# Design review: a minibinder against an Arthrobacter monooxygenase

The target was an antibiotic biosynthesis monooxygenase from Arthrobacter, possibly a single domain of the protein. Its binding site combined a hydrophobic patch, formed largely by a helix and a neighboring loop, with a rim of polar side chains and exposed backbone.

Target sequence: MTVLVQNLVPGLTREQYEGIAAALRDKLMATPGFNAHYAYESEGGMTVVEIWEAATQHDAWFDNNVRPNLPVEVTPEKHELANEMTA

Starting binder, 91 residues: NNPASLLSDDEQRELFKIIFEAQVNYAYQLEPIVYKYKKGLGVILSDSEVKKIKRFLEYLRSSLQKMKDDLSDEEFEDIKKMIEEILDLLQ

Modelled complex:
């Protein structure tokens, strides 16, 4: 089931995000099930929103490449999509 | 380091350091908010929000120990003191 995954990263500056994104971009885009990545500045940090074909594919990517390097416990917010309309 | 990761050991360490710095920035942003909450100065935090802040700070305190070799003694003690002060306000 296609999922929307949301992570709020308080305290992350735009410049820090851009450095992380540059390091991960090609690896993420080559990952099975990855569809889209969006990010925007939010209250005191950055919010990241991603679309994945399945939660398990997101979890494999996240658990192998992101979570082990985080200094705090993070639980990405996941929502099954009821619909998707793209151009 | 995670052997299933597509990132090198150096890349994993750098990601950890960047996120740690961001979480320290967030903790500094929380300090005046928690102070105002405790003093009744126009900030309301639910029990759930207080619990989340405590858990965040407890994890950050643990991560600070992993950063000991990456920080000067002064930086380490300043961050440690800030975390402890916020946690004390929430007692």
């Amino acid at each position: 089931m296609t999922v929307l995954v949301q992570n709020l990263v308080p305290g992350l500056t735009r410049e820090q995000y851009e450095g992380i994104a540059a390091a991960l971009r090609d690896k993420l885009m080559a990952t099975p099930g990855f569809n889209a990545h969006y990010a925007y500045e939010s209250e005191g940090g950055m919010t990241v929103v991603e679309i994945w074909e399945a939660a398990t594919q997101h979890d494999a990517w996240f658990d192998n490449n992101v979570r082990p390097n985080l200094p705090v416990e993070v639980t990405p917010e996941k929502h099954e999509l009821a619909n998707e309309m793209t151009a | 380091n995670n052997p299933a990761s597509l990132l090198s050991d150096d890349e994993q360490r750098e990601l950890f350091k960047i996120i740690f710095e961001a979480q320290v920035n967030y903790a500094y942003q929380l300090e005046p908010i928690v102070y105002k909450y405790k003093k009744g100065l126009g900030v309301i935090l639910s029990d759930s929000e207080v619990k989340k802040i405590k858990r965040f700070l407890e994890y950050l305190r643990s991560s600070l120990q992993k950063m000991k070799d990456d920080l000067s003694d002064e930086e380490f003690e300043d961050i440690k003191k800030m975390i402890e002060e916020i946690l004390d306000l929430l007692q």

The binder's first helix lay across target Ile20, Leu70 and Pro71. Its N-terminal loop met target Lys27, Asn64 and Asn65, and its second helix covered target Pro71 to Glu73. All structures and binding effects here were computed, so experiments might show something different. Each mutant was made from, and compared with, the best design so far, called the reference.

## F16T

F16T made predicted binding much weaker. In the binder's first helix, Phe16 had rested against target Asn69, Leu70 and Pro71. The mutant could not be placed reliably, but small, polar threonine probably covered too little of that loop.

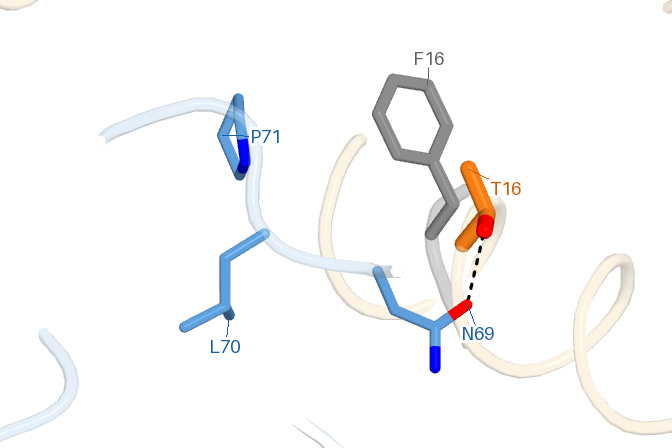
F16T beside target Asn69, Leu70 and Pro71, with the old side chain gray, the new one orange and target residues blue. Here and below, any dashes link polar atoms that lie close in one sampled model; the discussion ignores those that don't recur across predictions.

## F16I

In the models, F16I appeared to compromise binding severely, again leaving no dependable pose. Isoleucine kept the position nonpolar, so hydrophobicity alone seemed insufficient. Target Asn69 to Pro71 may have needed the reach and flat face of the ring.

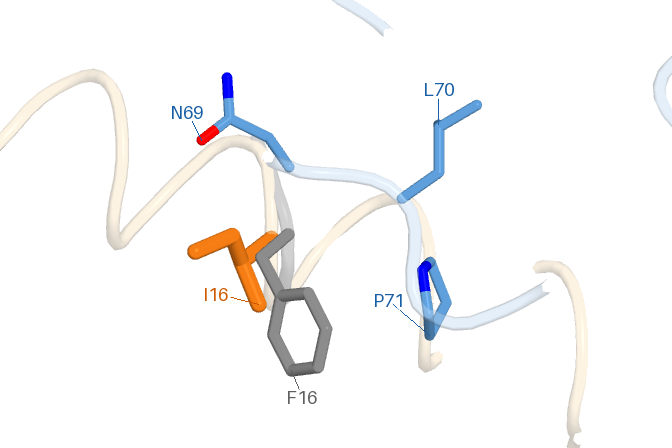
F16I laid onto the reference pose, with target Asn69, Leu70 and Pro71.

## L15E

With L15E, the modelled complex seemed far more loosely bound. Binder Leu15, in the first helix, had touched target Ile20 and Asn69. The mutant's placement was uncertain, plausibly because burying a carboxylate beside a hydrophobic side chain is costly.

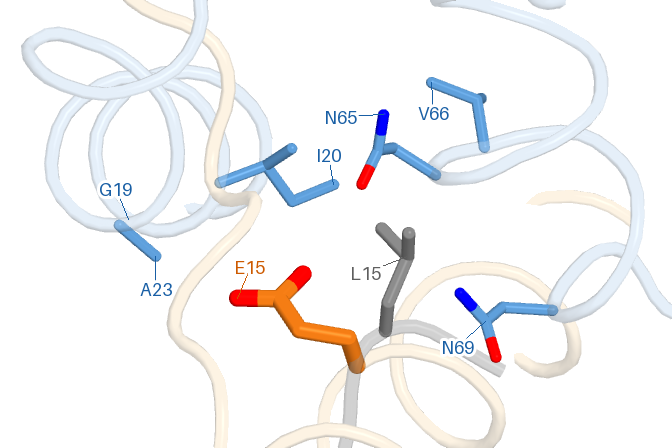
L15E laid onto the reference pose, near target Ile20, Ala23 and Asn69.

## S5W

The predicted effect of S5W on binding was detrimental. Ser5, in the binder's N-terminal loop, had hydrogen-bonded to target Asn65 and the backbone of Asn64. Tryptophan gave no trustworthy pose, and its bulky ring probably could not reproduce those short-range bonds.

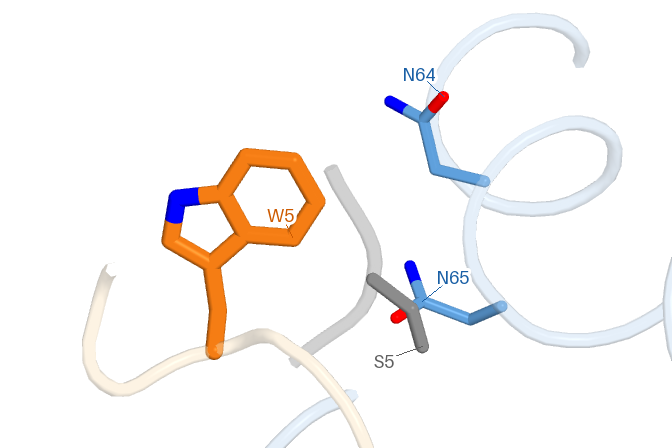
S5W laid onto the reference pose, with target Asn64 and Asn65.

## F20L

My read on the F20L prediction: probably a loss in affinity. Binder Phe20, in the first helix, had leaned on target Pro71, whereas the mutant had no well-defined placement. Aromatic faces pair well with proline rings, which may explain why leucine fell short.

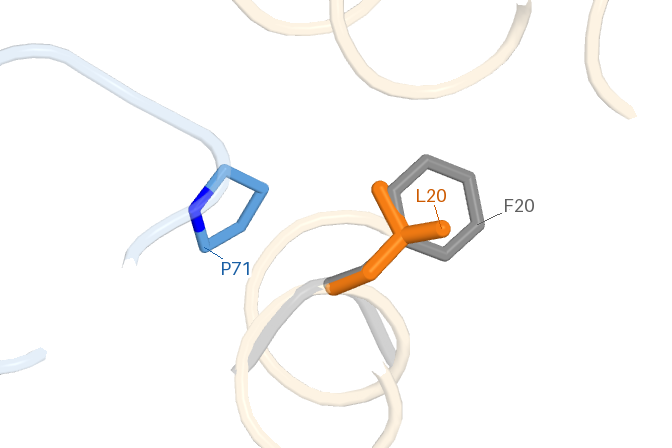
F20L beside target Pro71.

## I19F

I19F made predicted binding much stronger. Binder Ile19, in the first helix, had contacted target Ile20, Leu70 and Pro71. Phenylalanine kept those partners and also reached target Val9, suggesting that it filled spare hydrophobic space. Elsewhere, binder Leu15 picked up target Leu24, and binder Gln23 bonded to the backbone of target Pro10. This mutant replaced the starting design as the reference.

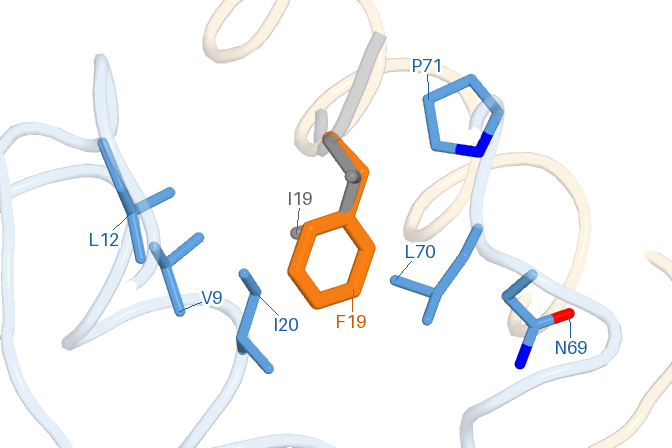
I19F among target Val9, Ile20, Leu70 and Pro71.

## Q23M

By the calculations, Q23M appeared to be neutral, and it was not kept. At this first-helix position, methionine preserved glutamine's contacts with target Pro71 and Val72 but gave up the hydrogen bond to Pro10. That bond seemed to be worth little.

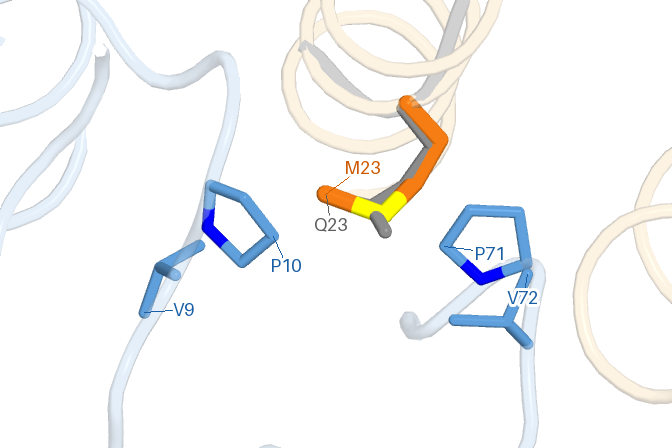
Q23M with target Val9, Pro10, Pro71 and Val72.

## S63D

With S63D, the predicted complex seemed much more loosely bound. Ser63, in the binder's second helix, had hydrogen-bonded to the backbone of target Pro71. Aspartate still touched the proline but lost the bond, as expected of a carboxylate that cannot donate to a carbonyl. Binder Leu15, Phe16 and Phe20 also lost contact with target Leu24, Leu70 and Pro71, respectively.

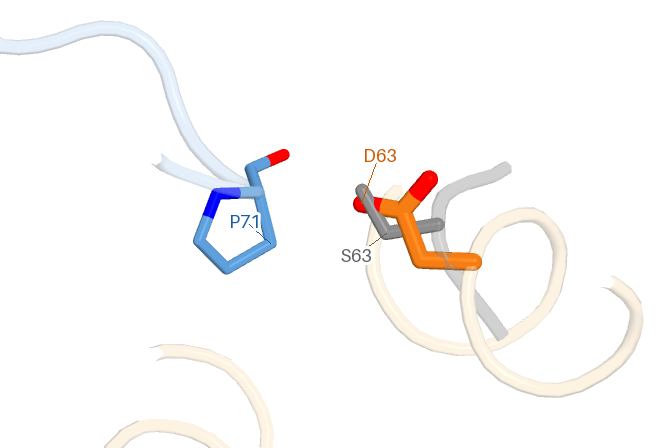
S63D beside target Pro71.

## L6F

The computed effect of L6F on binding was unfavorable. In the binder's N-terminal loop, Leu6 had nestled against target Lys27 and Asn65, with its backbone bonded to the latter. Phenylalanine retained only the Lys27 contact, perhaps because the larger ring displaced the loop.

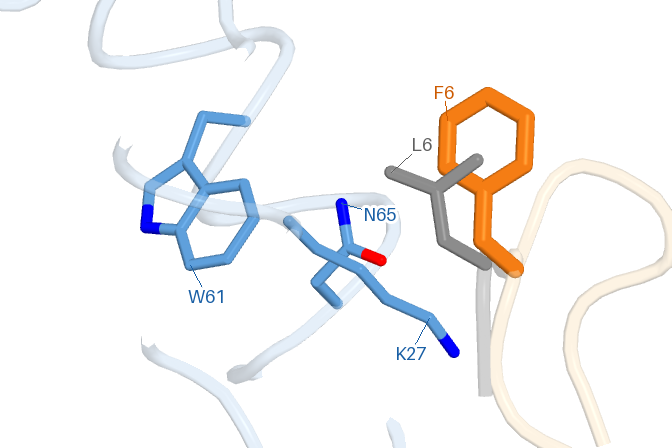
L6F with target Lys27, Trp61 and Asn65.

## S5Q

I read the S5Q prediction as a probable large loss in affinity. Serine's bonds to target Asn64 and Asn65 disappeared, and glutamine only grazed Lys27 and Asn65. Neighboring binder Leu6 lost both its packing and its backbone bond. Together with S5W, this suggested that the loop needed a small side chain here, and that polarity alone was not enough.

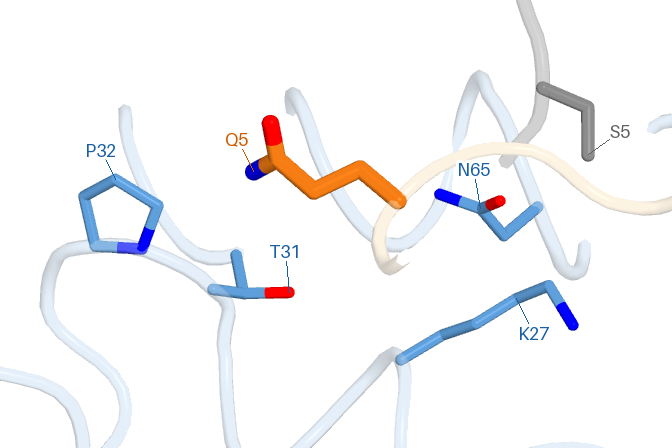
S5Q near target Lys27, Thr31, Pro32 and Asn65, with the old binder laid onto the new pose.

## I18M

I18M made modelled binding much weaker. Binder Ile18, in the first helix, had sat against target Gln16 and Ile20, while methionine met target Gly19 and Ile20. Further along, binder Asn25 lost its hold on target Gly11, which binder Tyr26 now touched. The longer, more flexible side chain may have seated the helix differently.

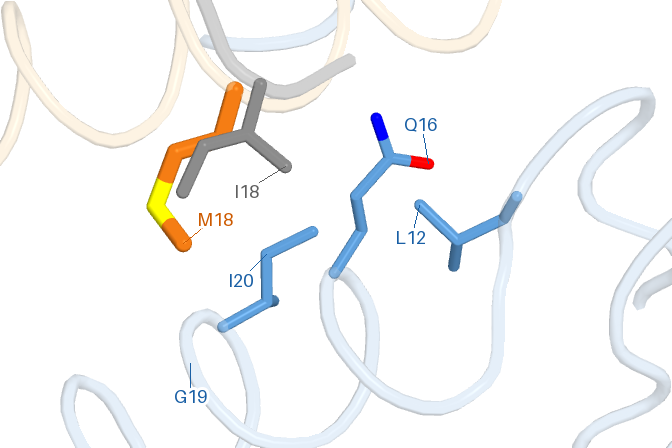
I18M among target Leu12, Gln16, Gly19 and Ile20.

## Y59Q

In the models, Y59Q appeared to boost binding. Tyr59, in the binder's second helix, had lain against target Val72 and Glu73. Glutamine kept both contacts and added hydrogen bonds to the backbone and side chain of Glu73. Its amide, both donor and acceptor, probably suited this polar edge better. Although binder Gln23 lost its bond to target Pro10, the mutant became the reference, now carrying I19F and Y59Q.

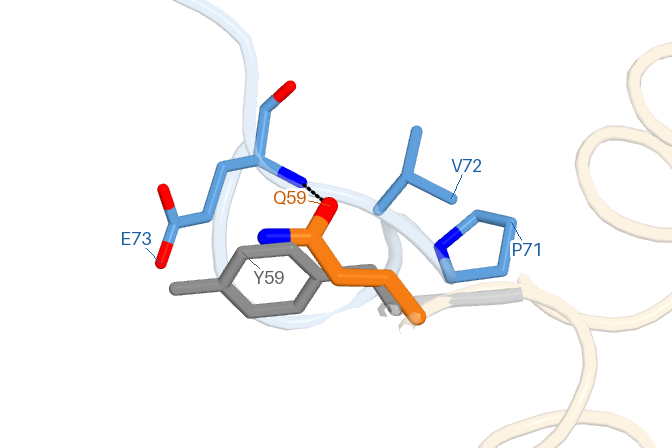
Y59Q with target Pro71, Val72 and Glu73.

## F16L

With F16L, the computed complex seemed more loosely bound. Leucine held on to target Asn69 and Pro71 but missed Leu70. New contacts from binder Ala4 to target Asn64 and binder Phe19 to target Asn69 apparently did not compensate. Like threonine and isoleucine, leucine seemed unable to cover the loop as the ring had.

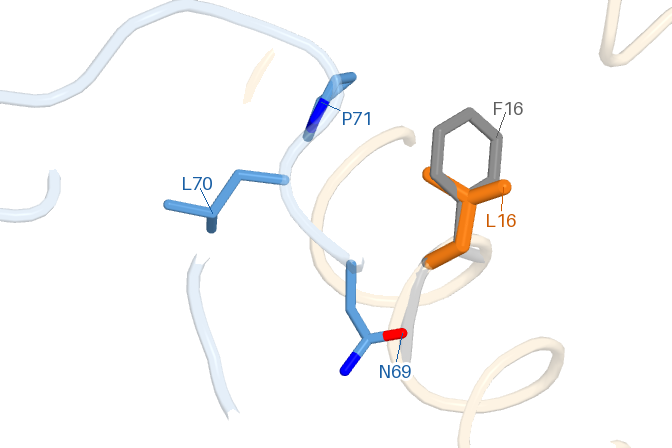
F16L beside target Asn69, Leu70 and Pro71.

## N25K

The expected effect of N25K on binding was detrimental. Binder Asn25, in the first helix, had bonded to the backbone of target Gly11, whereas lysine merely brushed Gly11 and Thr13. Binder Gln29 also lost its hold on target Gly44, although binder Gln23 regained its bond to target Pro10. A short amide probably matched this exposed backbone better than a long, charged chain.

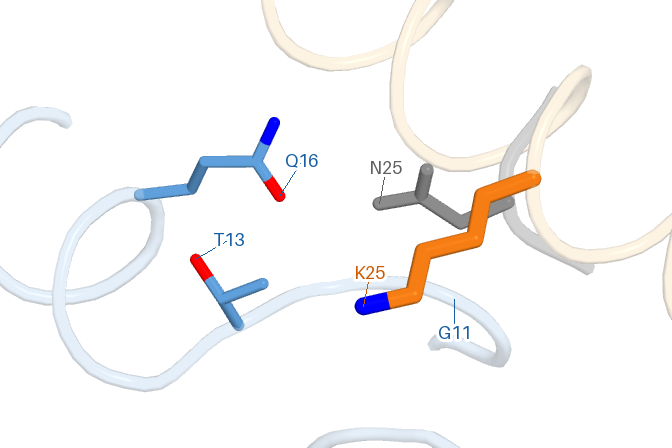
N25K with target Gly11, Thr13 and Gln16.

## L15K

My read on L15K, as modelled: probably a steep loss in affinity. Binder Leu15 had contacted target Ile20, Leu24 and Asn69, and lysine left no credible pose. Since glutamate had also fared badly, this patch seemed to reject charge of either sign.

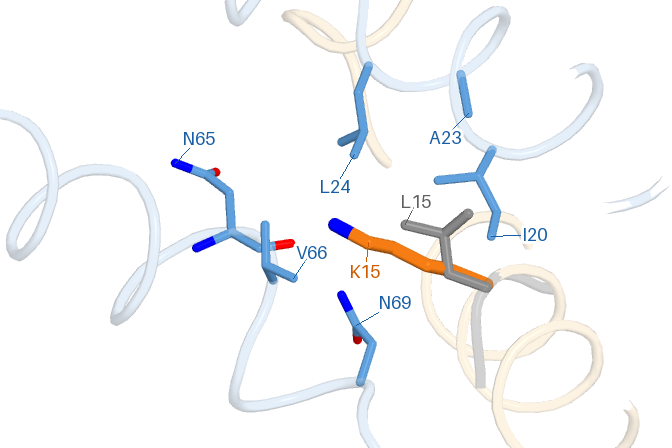
L15K laid onto the reference pose, near target Ile20, Leu24 and Asn69.

## L15I

L15I made no real difference to predicted binding and was not carried forward. Isoleucine kept target Leu24 and Asn69 but lost Ile20. Meanwhile, binder Phe19 recovered a lapsed contact with target Val9, and binder Gln23 its bond to target Pro10. The position seemed to tolerate a different nonpolar shape of the same size.

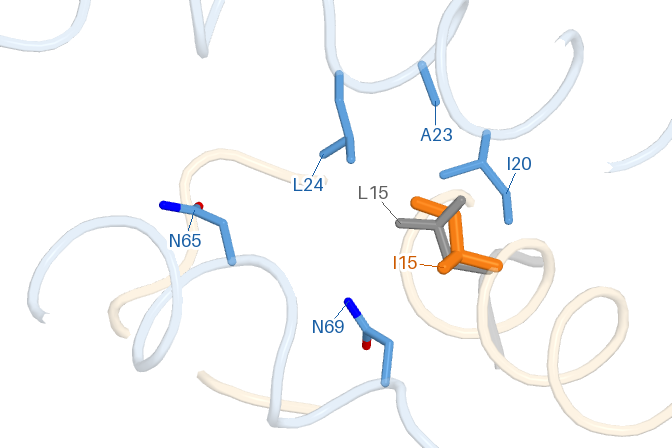
L15I among target Ile20, Leu24 and Asn69.

## Q23S

By the calculations, Q23S appeared to improve binding. Binder Gln23 had pressed against target Pro71 and Val72, which serine scarcely reached, so the contacts did not explain the gain. As methionine had been neutral, a shorter side chain may have eased crowding. The change joined I19F and Y59Q in the reference.

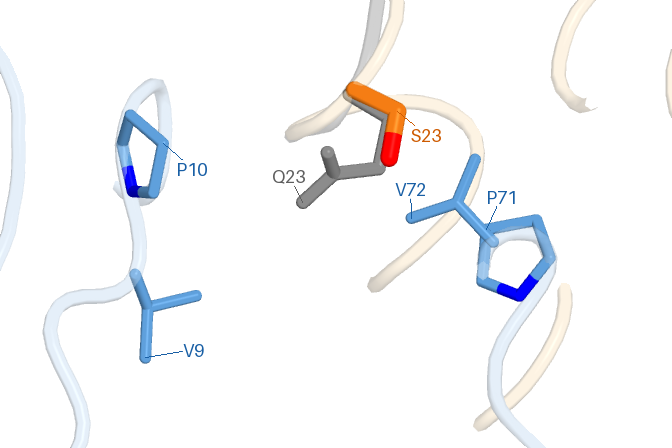
Q23S with target Val9, Pro10, Pro71 and Val72.

## A4T

With A4T, the modelled complex seemed about as tightly bound as the reference. Ala4, in the binder's N-terminal loop, had only skimmed target Asn64, and threonine formed a hydrogen bond to it. At the rim, that bond may simply have replaced one to water. The change was not kept.

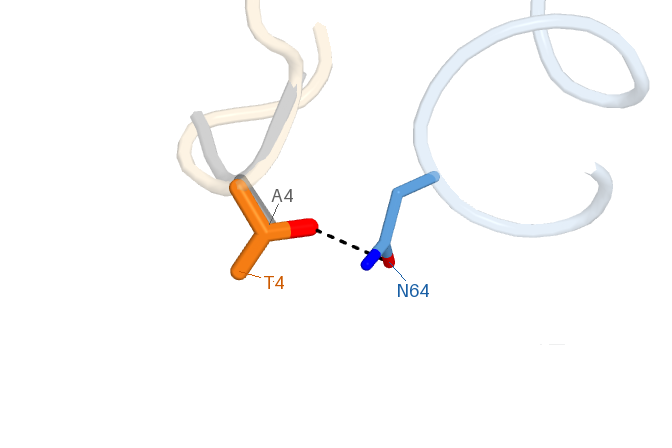
A4T beside target Asn64.

## I19F, Q23S and Y59Q together

The best design overall carried I19F, Q23S and Y59Q. It was predicted to bind far better than the start, and its interface was modelled with confidence.

Final sequence: NNPASLLSDDEQRELFKIFFEASVNYAYQLEPIVYKYKKGLGVILSDSEVKKIKRFLEQLRSSLQKMKDDLSDEEFEDIKKMIEEILDLLQ

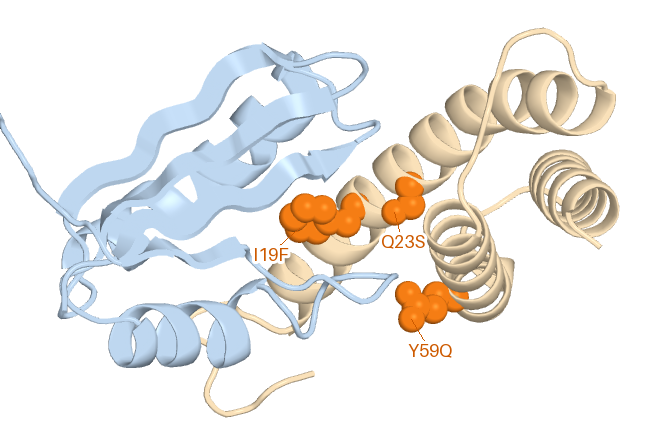
The final complex, with the target pale blue, the binder pale orange and side chains that differ from the start as orange spheres.

## What the predictions favored

The predictions favored a hydrophobic face on the binder's first helix, laid over target Ile20, Leu24, Leu70 and Pro71. That meant phenylalanine at binder positions 16, 19 and 20, isoleucine at 18, and leucine or isoleucine at 15. At binder position 23, serine did better than a long side chain.

Around that core, they favored neutral polar groups able to bond to the target's backbone: binder Ser5 to target Asn64, binder Asn25 to target Gly11, binder Gln59 to target Glu73, and binder Ser63 to target Pro71. Binder Leu6 helped seat the N-terminal loop against target Lys27 and Asn65.

On the binder, the predictions argued against charge at 15, aspartate at 63, lysine at 25, methionine at 18, extra bulk at 5 or 6, and smaller side chains in place of the core aromatic rings.